# A minibinder against a methylated-DNA–[protein]-cysteine S-methyltransferase

A phenylalanine on one of the target's strands, together with a leucine from a nearby helix, forms a hydrophobic patch bordered by histidines, arginines and an aspartate. The target is a methylated-DNA–[protein]-cysteine S-methyltransferase from Muribaculaceae, and a 67-residue helical minibinder is modelled across this patch. All structures and outcomes here are computed predictions, and none is a laboratory measurement.

Target sequence: MTDDLIIIAPYQSPCGTLVLGDWNGSLCMCDWLHGRFHARTLQRLLRHTRARDFANGDSLVIDMARRQLDEYFARIRRNFDIPLLYAGTEFQTRVWDALRNVVYGSDKSYSDLASDAGLPAGVRAVANAVGANAMSVIIPCHRIIGSDGRLTGYAGGLEAKRYLLELERHSNRL

Starting binder sequence: MSKLAKLYKKFKKELKKAKNLKELEKVYKDFEKAFEKIEYTSEELAEVARFASKLEGLYQDVKEALQ

The predicted pose of the binder on its target:
């Protein structure tokens, strides 16, 4: 039975391999294969969904994600329209919702994000929630940078973060 | 036994043997490095995900027990 399994599949991007995950018709994962905290994301997904295990496969939502990611990396798409499942705490989901509002081609500091999320005193906790984002690219945690302009921390590594920021910035020039 | 299954068993034992948080974090870093360097096929993706998530769960359980 696959109704108690998280279906996963790889996606090859220009800046690294992502793992796409489907739980009950919603995308629950788009995470860097060798990124920081990948094991934590996998474990959290199992606990949150109560899924029995992972299984290799494809699905309608995974195919949708592949097509929209192809369009994003081809600089045709700026926003994603994919049914998402947030596998996190109420605090994490507030932060991830605030992340979705960071405009394509722009960036924001961790402290500005904390203020936008209604959590101005909790900048460190907000940064931890940003790092726990299970849906990289689609929820744009790459758009959050240090207040000094430094590219501090990213699950896929700083090269991937730089690639994504430059890709979006190039589109905004034209 | 697959290379992935051997790696899983190795780190499962090492995580259970950690006697304090410092030892536990060292084992965890070694686990991350080993999984980062392992080559596997797309057909092995679910097996890697299963083993990584189980080791992470064990790490969290041991960490909680040592606090």
């Amino acid at each position: 039975m696959t109704d108690d399994l998280i279906i996963i599949a790889p996606y090859q991007s220009p800046c690294g391999t992502l793992v796409l995950g489907d739980w009950n018709g919603s995308l629950c994962m788009c995470d860097w294969l060798h990124g920081r905290f990948h094991a934590r994301t996998l474990q959290r997904l199992l606990r949150h969904t109560r899924a029995r295990d992972f299984a290799n496969g494809d699905s309608l939502v995974i195919d949708m994600a592949r097509r929209q990611l192809d369009e994003y990396f081809a600089r045709i798409r700026r926003n994603f329209d994919i049914p998402l499942l947030y596998a996190g705490t109420e605090f994490q989901t507030r932060v991830w919702d605030a992340l979705r509002n960071v405009v394509y081609g722009s960036d924001k500091s961790y402290s500005d994000l904390a203020s936008d999320a209604g959590l101005p005193a909790g900048v460190r906790a907000v940064a931890n929630a940003v790092g726990a984002n299970a849906m990289s690219v689609i929820i744009p945690c790459h758009r959050i940078i240090g207040s000094d302009g430094r590219l501090t921390g990213y699950a896929g590594g700083l090269e991937a973060k730089r690639y994504l920021l430059e890709l979006e910035r190039h589109s905004n020039r034209l | 036994m697959s290379k992935l299954a051997k790696l899983y068993k190795k780190f499962k034992k090492e995580l259970k043997k950690a006697k304090n948080l410092k030892e536990l974090e060292k084992v965890y870093k070694d686990f991350e490095k080993a999984f980062e360097k392992i080559e596997y096929t797309s057909e092995e993706l679910a097996e890697v995900a299963r083993f990584a998530s189980k080791l992470e769960g064990l790490y969290q359980d041991v960490k909680e027990a040592l606090q």

The binder's third helix makes most of the starting contacts, running from the target's strands (Ile8, Val19, Phe54) to its helix (Ala39, Leu42, Gln43). Every substitution is in the binder. Each mutant is made from and compared with the working design, the best sequence up to that point.

## The third helix and its surroundings

The binder is first altered by Tyr40His + Ser53Ala. Tyr40, in a loop, rests against the target's Leu33 and His34, while Ser53, in the third helix, faces the target's Leu42 and Gln43. The predicted grip tightens, and this mutant becomes the working design. His40 keeps only the Leu33 contact, and Ala53 keeps both of the serine's neighbours. A methyl group may suit the leucine better than a hydroxyl does, although either substitution could be responsible.

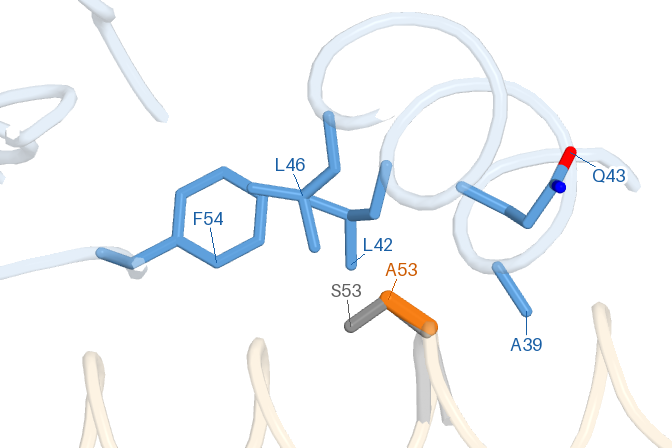
Ser53Ala near the target's Leu42 and Gln43, with the old side chain in gray, the new one in orange and target residues in blue. The close-ups each come from a single predicted structure, whose polar contacts are dashed; some don't hold up in repeat predictions, and the text doesn't count them.

Phe11Tyr + Glu36Lys + Gly57Asp changes one position in each helix. Phe11 has no persistent partner, Glu36 makes a backbone hydrogen bond to the target's His34, and Gly57 grazes the target's Gln43. Predicted binding parallels that of the working design, which is retained. Asp57 gains a hydrogen bond to Gln43 and a salt bridge to the target's Arg47, Lys36 touches His34 without the hydrogen bond, and Tyr11 stays uninvolved. The new polar bonds may do little more than replace bonds to water.

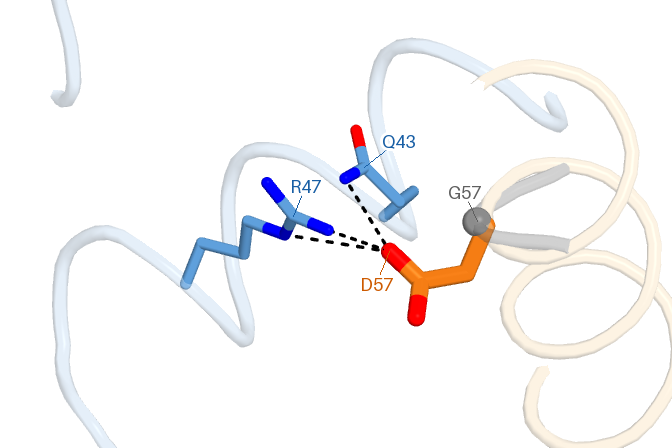
Gly57Asp with the target's Gln43 and Arg47.

Ala52Met lengthens a third-helix side chain that touches the target's Ala39. Against the working design, the prediction is a tie, and the alanine stays. Met52 also reaches the target's His38 and Leu42, but the binder's Phe31 loses the target's Ala39 and Glu36 loses its hydrogen bond. The gains and losses may cancel.

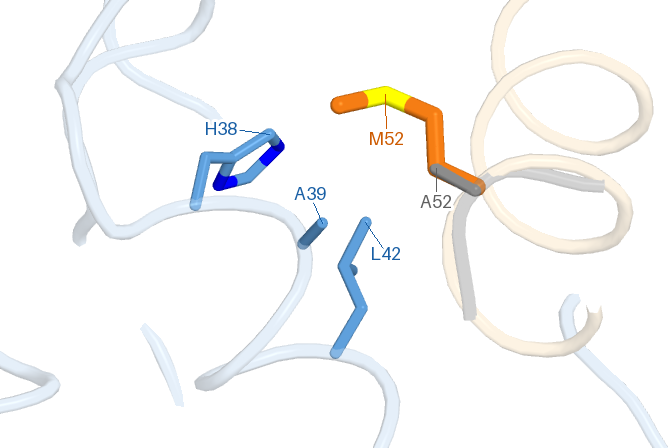
Ala52Met with the target's His38, Ala39 and Leu42.

## The face opposite the target's helix

In Ala49Asp + Glu56Trp, the original Ala49 sits against the target's Leu42 and Phe54, while Glu56 lies along the target's Ala39, Arg40 and Gln43 and forms a salt bridge with the arginine. The mutant is predicted to engage the target far less strongly than the working design. Asp49 hydrogen-bonds to the target's His38 but leaves Phe54 and lies beside the target's Ile8 and Leu42. Trp56 exchanges the salt bridge for a hydrogen bond to Gln43. Burying a carboxylate among hydrophobic groups is a likely cost, and the bulky indole may add to it.

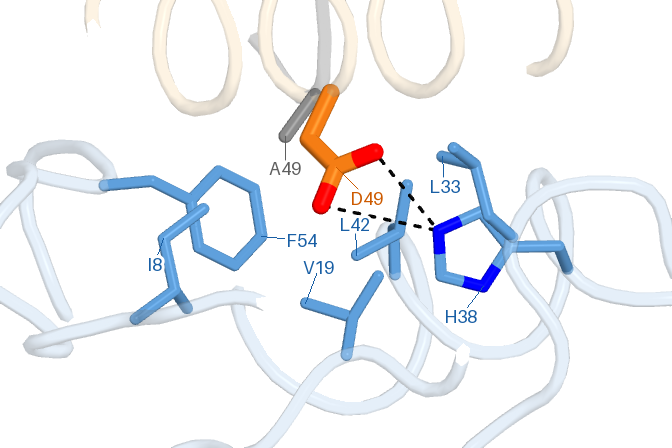
Ala49Asp among the target's Ile8, His38, Leu42 and Phe54.

Glu32Leu + Ala53Val + Glu56Asp replaces a glutamate that skims the target's Arg36, the alanine facing the target's Leu42 and Gln43, and the glutamate paired with the target's Arg40. For this mutant, predicted binding is much lower. Leu32 finds no lasting partner, Val53 extends to the target's Leu46, and Asp56 hydrogen-bonds to Gln43 but no longer reaches Arg40. The binder's Ala49 loses Leu42, and its Lys63 comes near the like-charged Arg40. Branched valine may wedge the helices apart, and both valine and aspartate are poorer helix formers than the residues they replace.

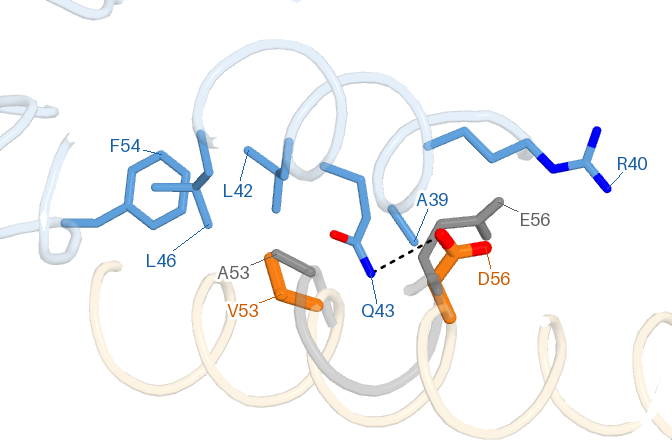
Ala53Val + Glu56Asp with the target's Ala39, Arg40, Leu42, Gln43 and Leu46.

## The margins of the hydrophobic patch

Arg50His alone changes the residue that forms a salt bridge with the target's Asp53. The modelled mutant binds more loosely than the working design. His50 still touches Asp53 and hydrogen-bonds to it, but the salt bridge is gone. A shorter, mostly neutral side chain is probably a weaker partner for this carboxylate.

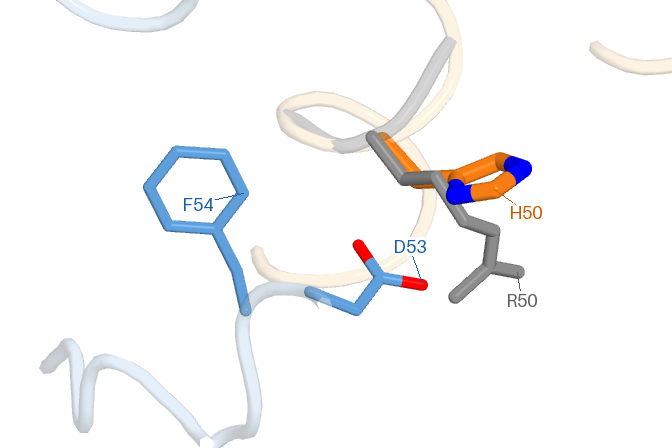
Arg50His with the target's Asp53 and Phe54.

The second helix is altered by Phe31Tyr + Phe35Leu. Phe31 touches the target's Ala39, and Phe35 only brushes the target's His34. The predicted grip loosens. Neither new residue holds a contact, the binder's Glu32 and Glu36 form salt bridges with the target's Arg36, and its Ala52 and Ala53 lose the target's Ala39 and Gln43, respectively. Phe31 also loses its contact in mutants that tie, so that loss is an insufficient explanation. The phenylalanines may instead help to position the binder's own helices.

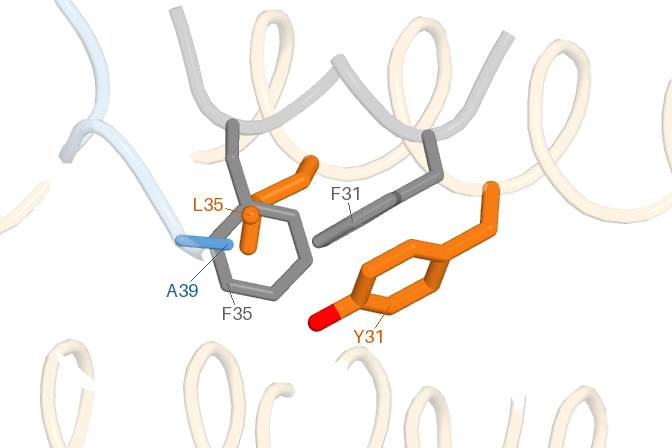
Phe31Tyr + Phe35Leu with the target's Ala39.

Glu44Gln + Ala49Tyr + Ala53Ser changes a glutamate at the fringe of the target's Asn56 and the two alanines beside the target's Leu42. In the prediction, this mutant underperforms the working design. Gln44 remains marginal, and Ser53 keeps the alanine's neighbours. Tyr49 spreads over the target's Ile8, Val19, Met29, Leu42 and Phe54 and hydrogen-bonds to its His38, but the binder's Leu45 loses the target's Ala9 and Pro10. The ring may gain its contacts by displacing the helix, though the return to serine could also contribute.

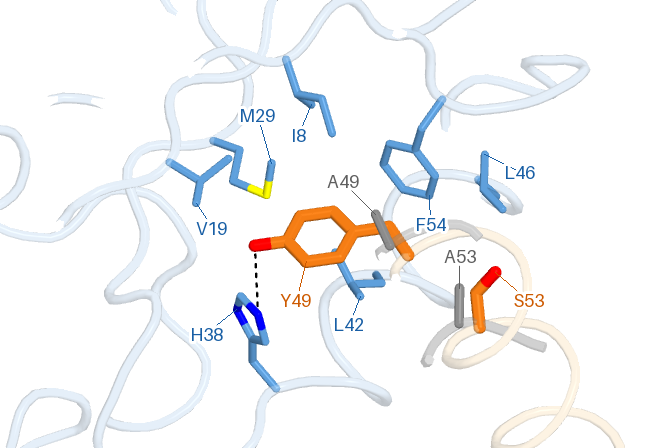
Ala49Tyr + Ala53Ser with the target's Ile8, Val19, Met29, His38, Leu42 and Phe54.

Glu36Gln + Glu43Ser replaces residues that make backbone hydrogen bonds to the target's His34 and Asn56, respectively. Compared with the working design, the computed result is a draw, and neither substitution is kept. Both bonds survive, and Gln36 adds one to the backbone of His34. Main-chain bonding presumably depends little on these side chains.

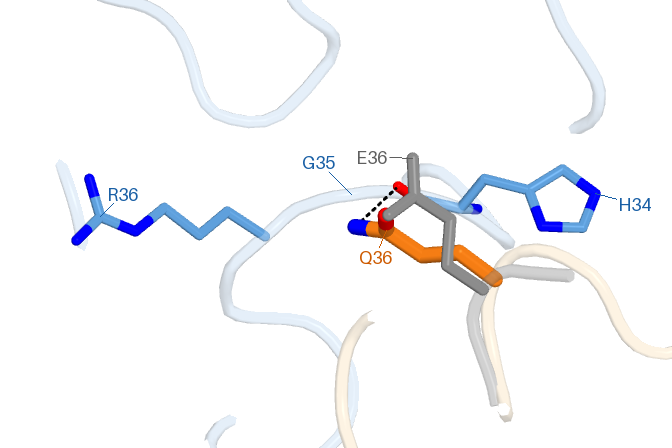
Glu36Gln with the target's His34, Gly35 and Arg36.

## Along the third helix

In Ser42Asp + Val48Arg + Glu56Ala, the original Ser42 lightly touches the target's Asn56, Val48 has no regular partner, and Glu56 holds the salt bridge to the target's Arg40. The mutant is predicted to engage the target more strongly and becomes the working design. Asp42 stays peripheral, Arg48 reaches the target's Leu33, and Ala56 keeps the target's Ala39 while giving up Arg40. The salt bridge is thus dispensable in this combination. Alanine may let the helices sit closer, and the arginine's aliphatic stem may cover the leucine, but their contributions cannot be separated.

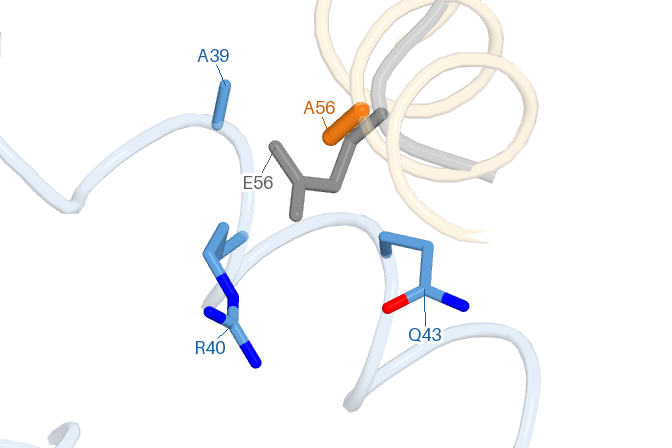
Glu56Ala with the target's Ala39, Arg40 and Gln43.

Ala52Met is now made in this background, where the alanine again touches the target's Ala39. Predicted binding is higher, and the methionine joins the working design. Met52 contacts the target's His38 and Ala39, this time with no losses elsewhere. Since the same substitution tied earlier, its value appears to depend on context. The smaller residue one turn away, at binder position 56, may give it room.

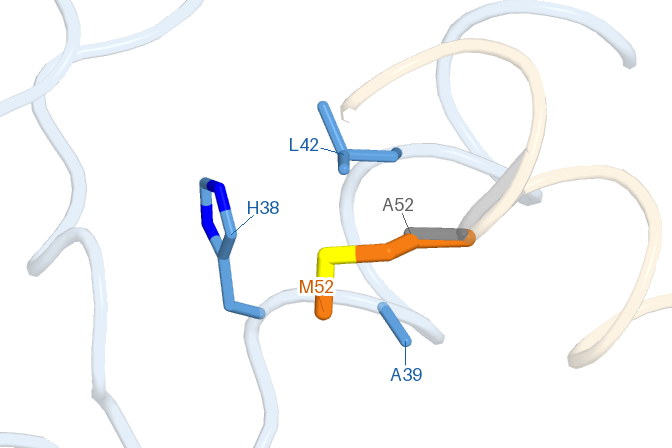
Ala52Met with the target's His38, Ala39 and Leu42.

Phe31Leu + Glu43Gly + Arg50Gln replaces the binder's partners for the target's Ala39, Asn56 and Asp53, respectively. This mutant is expected to bind more loosely than the working design. Leu31 falls out of contact, while Gly43 preserves the backbone bond. Gln50 touches Asp53 and hydrogen-bonds to the backbone of the target's Phe54, but forms no salt bridge. As with histidine, the missing charge is a plausible cause, though glycine may also destabilize the helix.

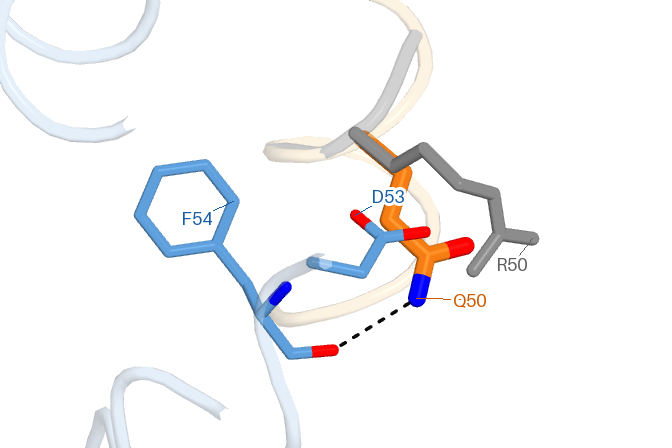
Arg50Gln with the target's Asp53 and Phe54.

## The flanks and centre of the interface

The binder is next altered by Glu32Ser, at a position that just reaches the target's Arg36. Its predicted grip is essentially unchanged, and the glutamate is retained. Ser32 makes no persistent contact, which suggests that the original one contributes little.

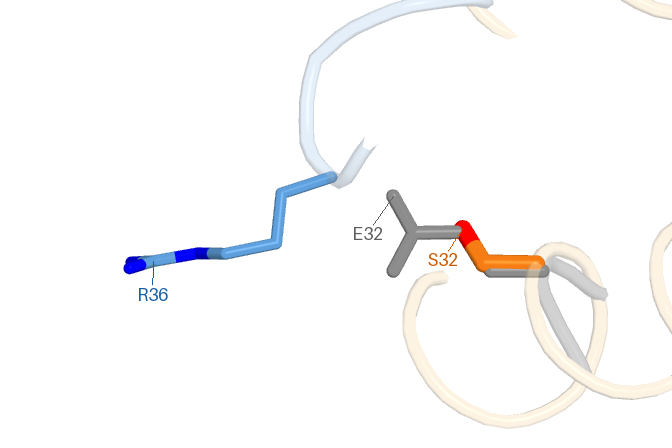
Glu32Ser with the target's Arg36.

Leu45Ile + Ala53Ser + Ala56Leu changes the leucine nestled among the target's Ile8, Ala9, Pro10 and Val19, along with two alanines facing the target's helix. Modelled binding falls short of that of the working design. Ile45 loses Ala9 and Val19, Ser53 only skims its neighbours, and Leu56 adds a contact with the target's Arg40. Isoleucine branches nearer the backbone and may fit the strands less well, while the larger residue at position 56 may hold the helices apart.

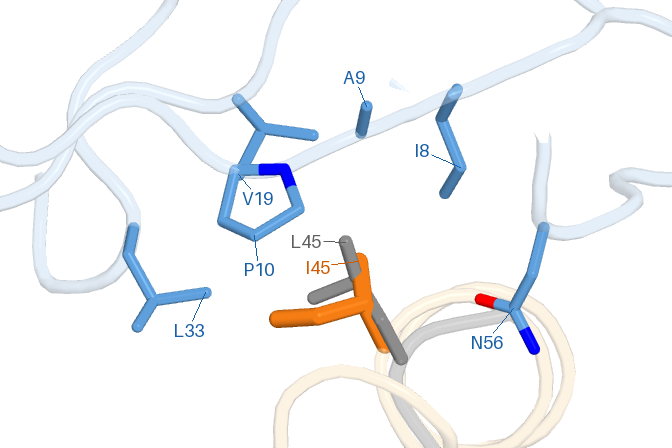
Leu45Ile with the target's Ile8, Ala9, Pro10 and Val19.

Glu36Tyr + Met52Phe + Ala53Met introduces bulk where Glu36 meets the target's His34, Met52 its His38 and Ala39, and Ala53 its Leu42 and Gln43. The predicted advantage lies heavily with the working design. The mutant cannot be placed reliably on the target, so no contacts explain the result. Crowding at binder positions 52 and 53 is one possibility.

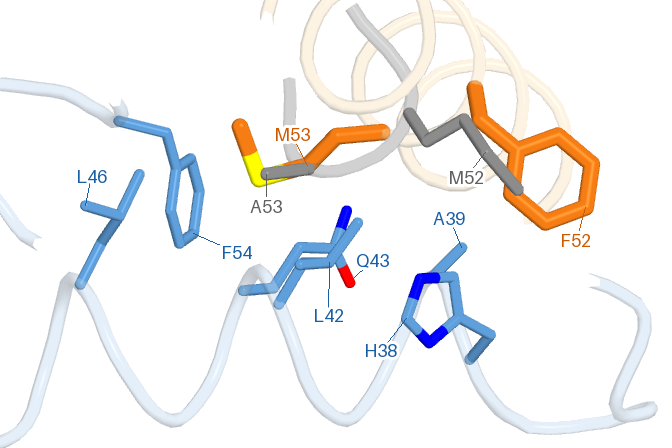
Met52Phe + Ala53Met with the target's His38, Ala39, Leu42 and Gln43.

In Glu43Met + Leu45Ile + Met52Glu, the original residues contact the target's Asn56, the strand surface around its Ile8, and its His38 and Ala39, respectively. The mutant is predicted to engage the target less strongly than the working design. Met43 keeps the backbone bond, Ile45 shifts from the target's Ala9 and Pro10 toward its Leu33, and Glu52 trades His38 for the target's Leu42. Isoleucine again appears to fit differently from leucine, and a charge beside Leu42 may be a further cost.

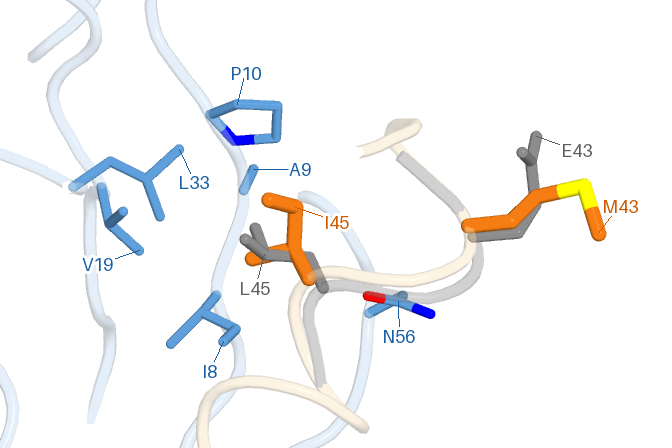
Glu43Met + Leu45Ile with the target's Ile8, Ala9, Pro10, Val19, Leu33 and Asn56.

## The complete interface

The best design overall carries Tyr40His + Ser42Asp + Val48Arg + Ala52Met + Ser53Ala + Glu56Ala. Its interface is modelled with confidence, and its predicted binding is far better than that of the starting binder.

Final binder sequence: MSKLAKLYKKFKKELKKAKNLKELEKVYKDFEKAFEKIEHTDEELAERARFMAKLAGLYQDVKEALQ

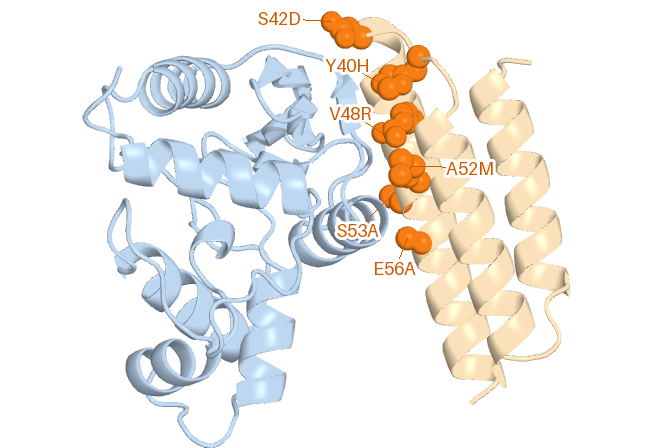
The final complex, with the target in pale blue, the binder in pale orange and side chains that differ from the start as orange spheres.

The predictions favour a closely seated third helix with small residues on its contact face: alanine at binder positions 49, 53 and 56, opposite the target's Phe54, Leu42, Gln43 and Ala39. Longer side chains belong beside this row. Leu45 covers the target's Ile8, Ala9, Pro10 and Val19, Arg50 pairs with its Asp53, and flexible Met52 lies against its His38 and Ala39. The single substitutions support Arg50 and, in the later background, Met52; the other preferences are inferred from combined mutants.

Binder positions 43 and 46 supply backbone hydrogen bonds to the target's Asn56, and His40 and Arg48 flank its Leu33. Positions 32, 36 and 43 tolerate some polar alternatives, whereas Phe31 and Phe35 appear worth keeping. The predictions disfavour bulk or charge at position 49, anything larger than alanine at 53, isoleucine at 45, loss of the positive charge at 50, and phenylalanine or glutamate at 52. Added contacts and salt bridges are a poor guide on this target, where the fit of the helix as a whole appears to matter more.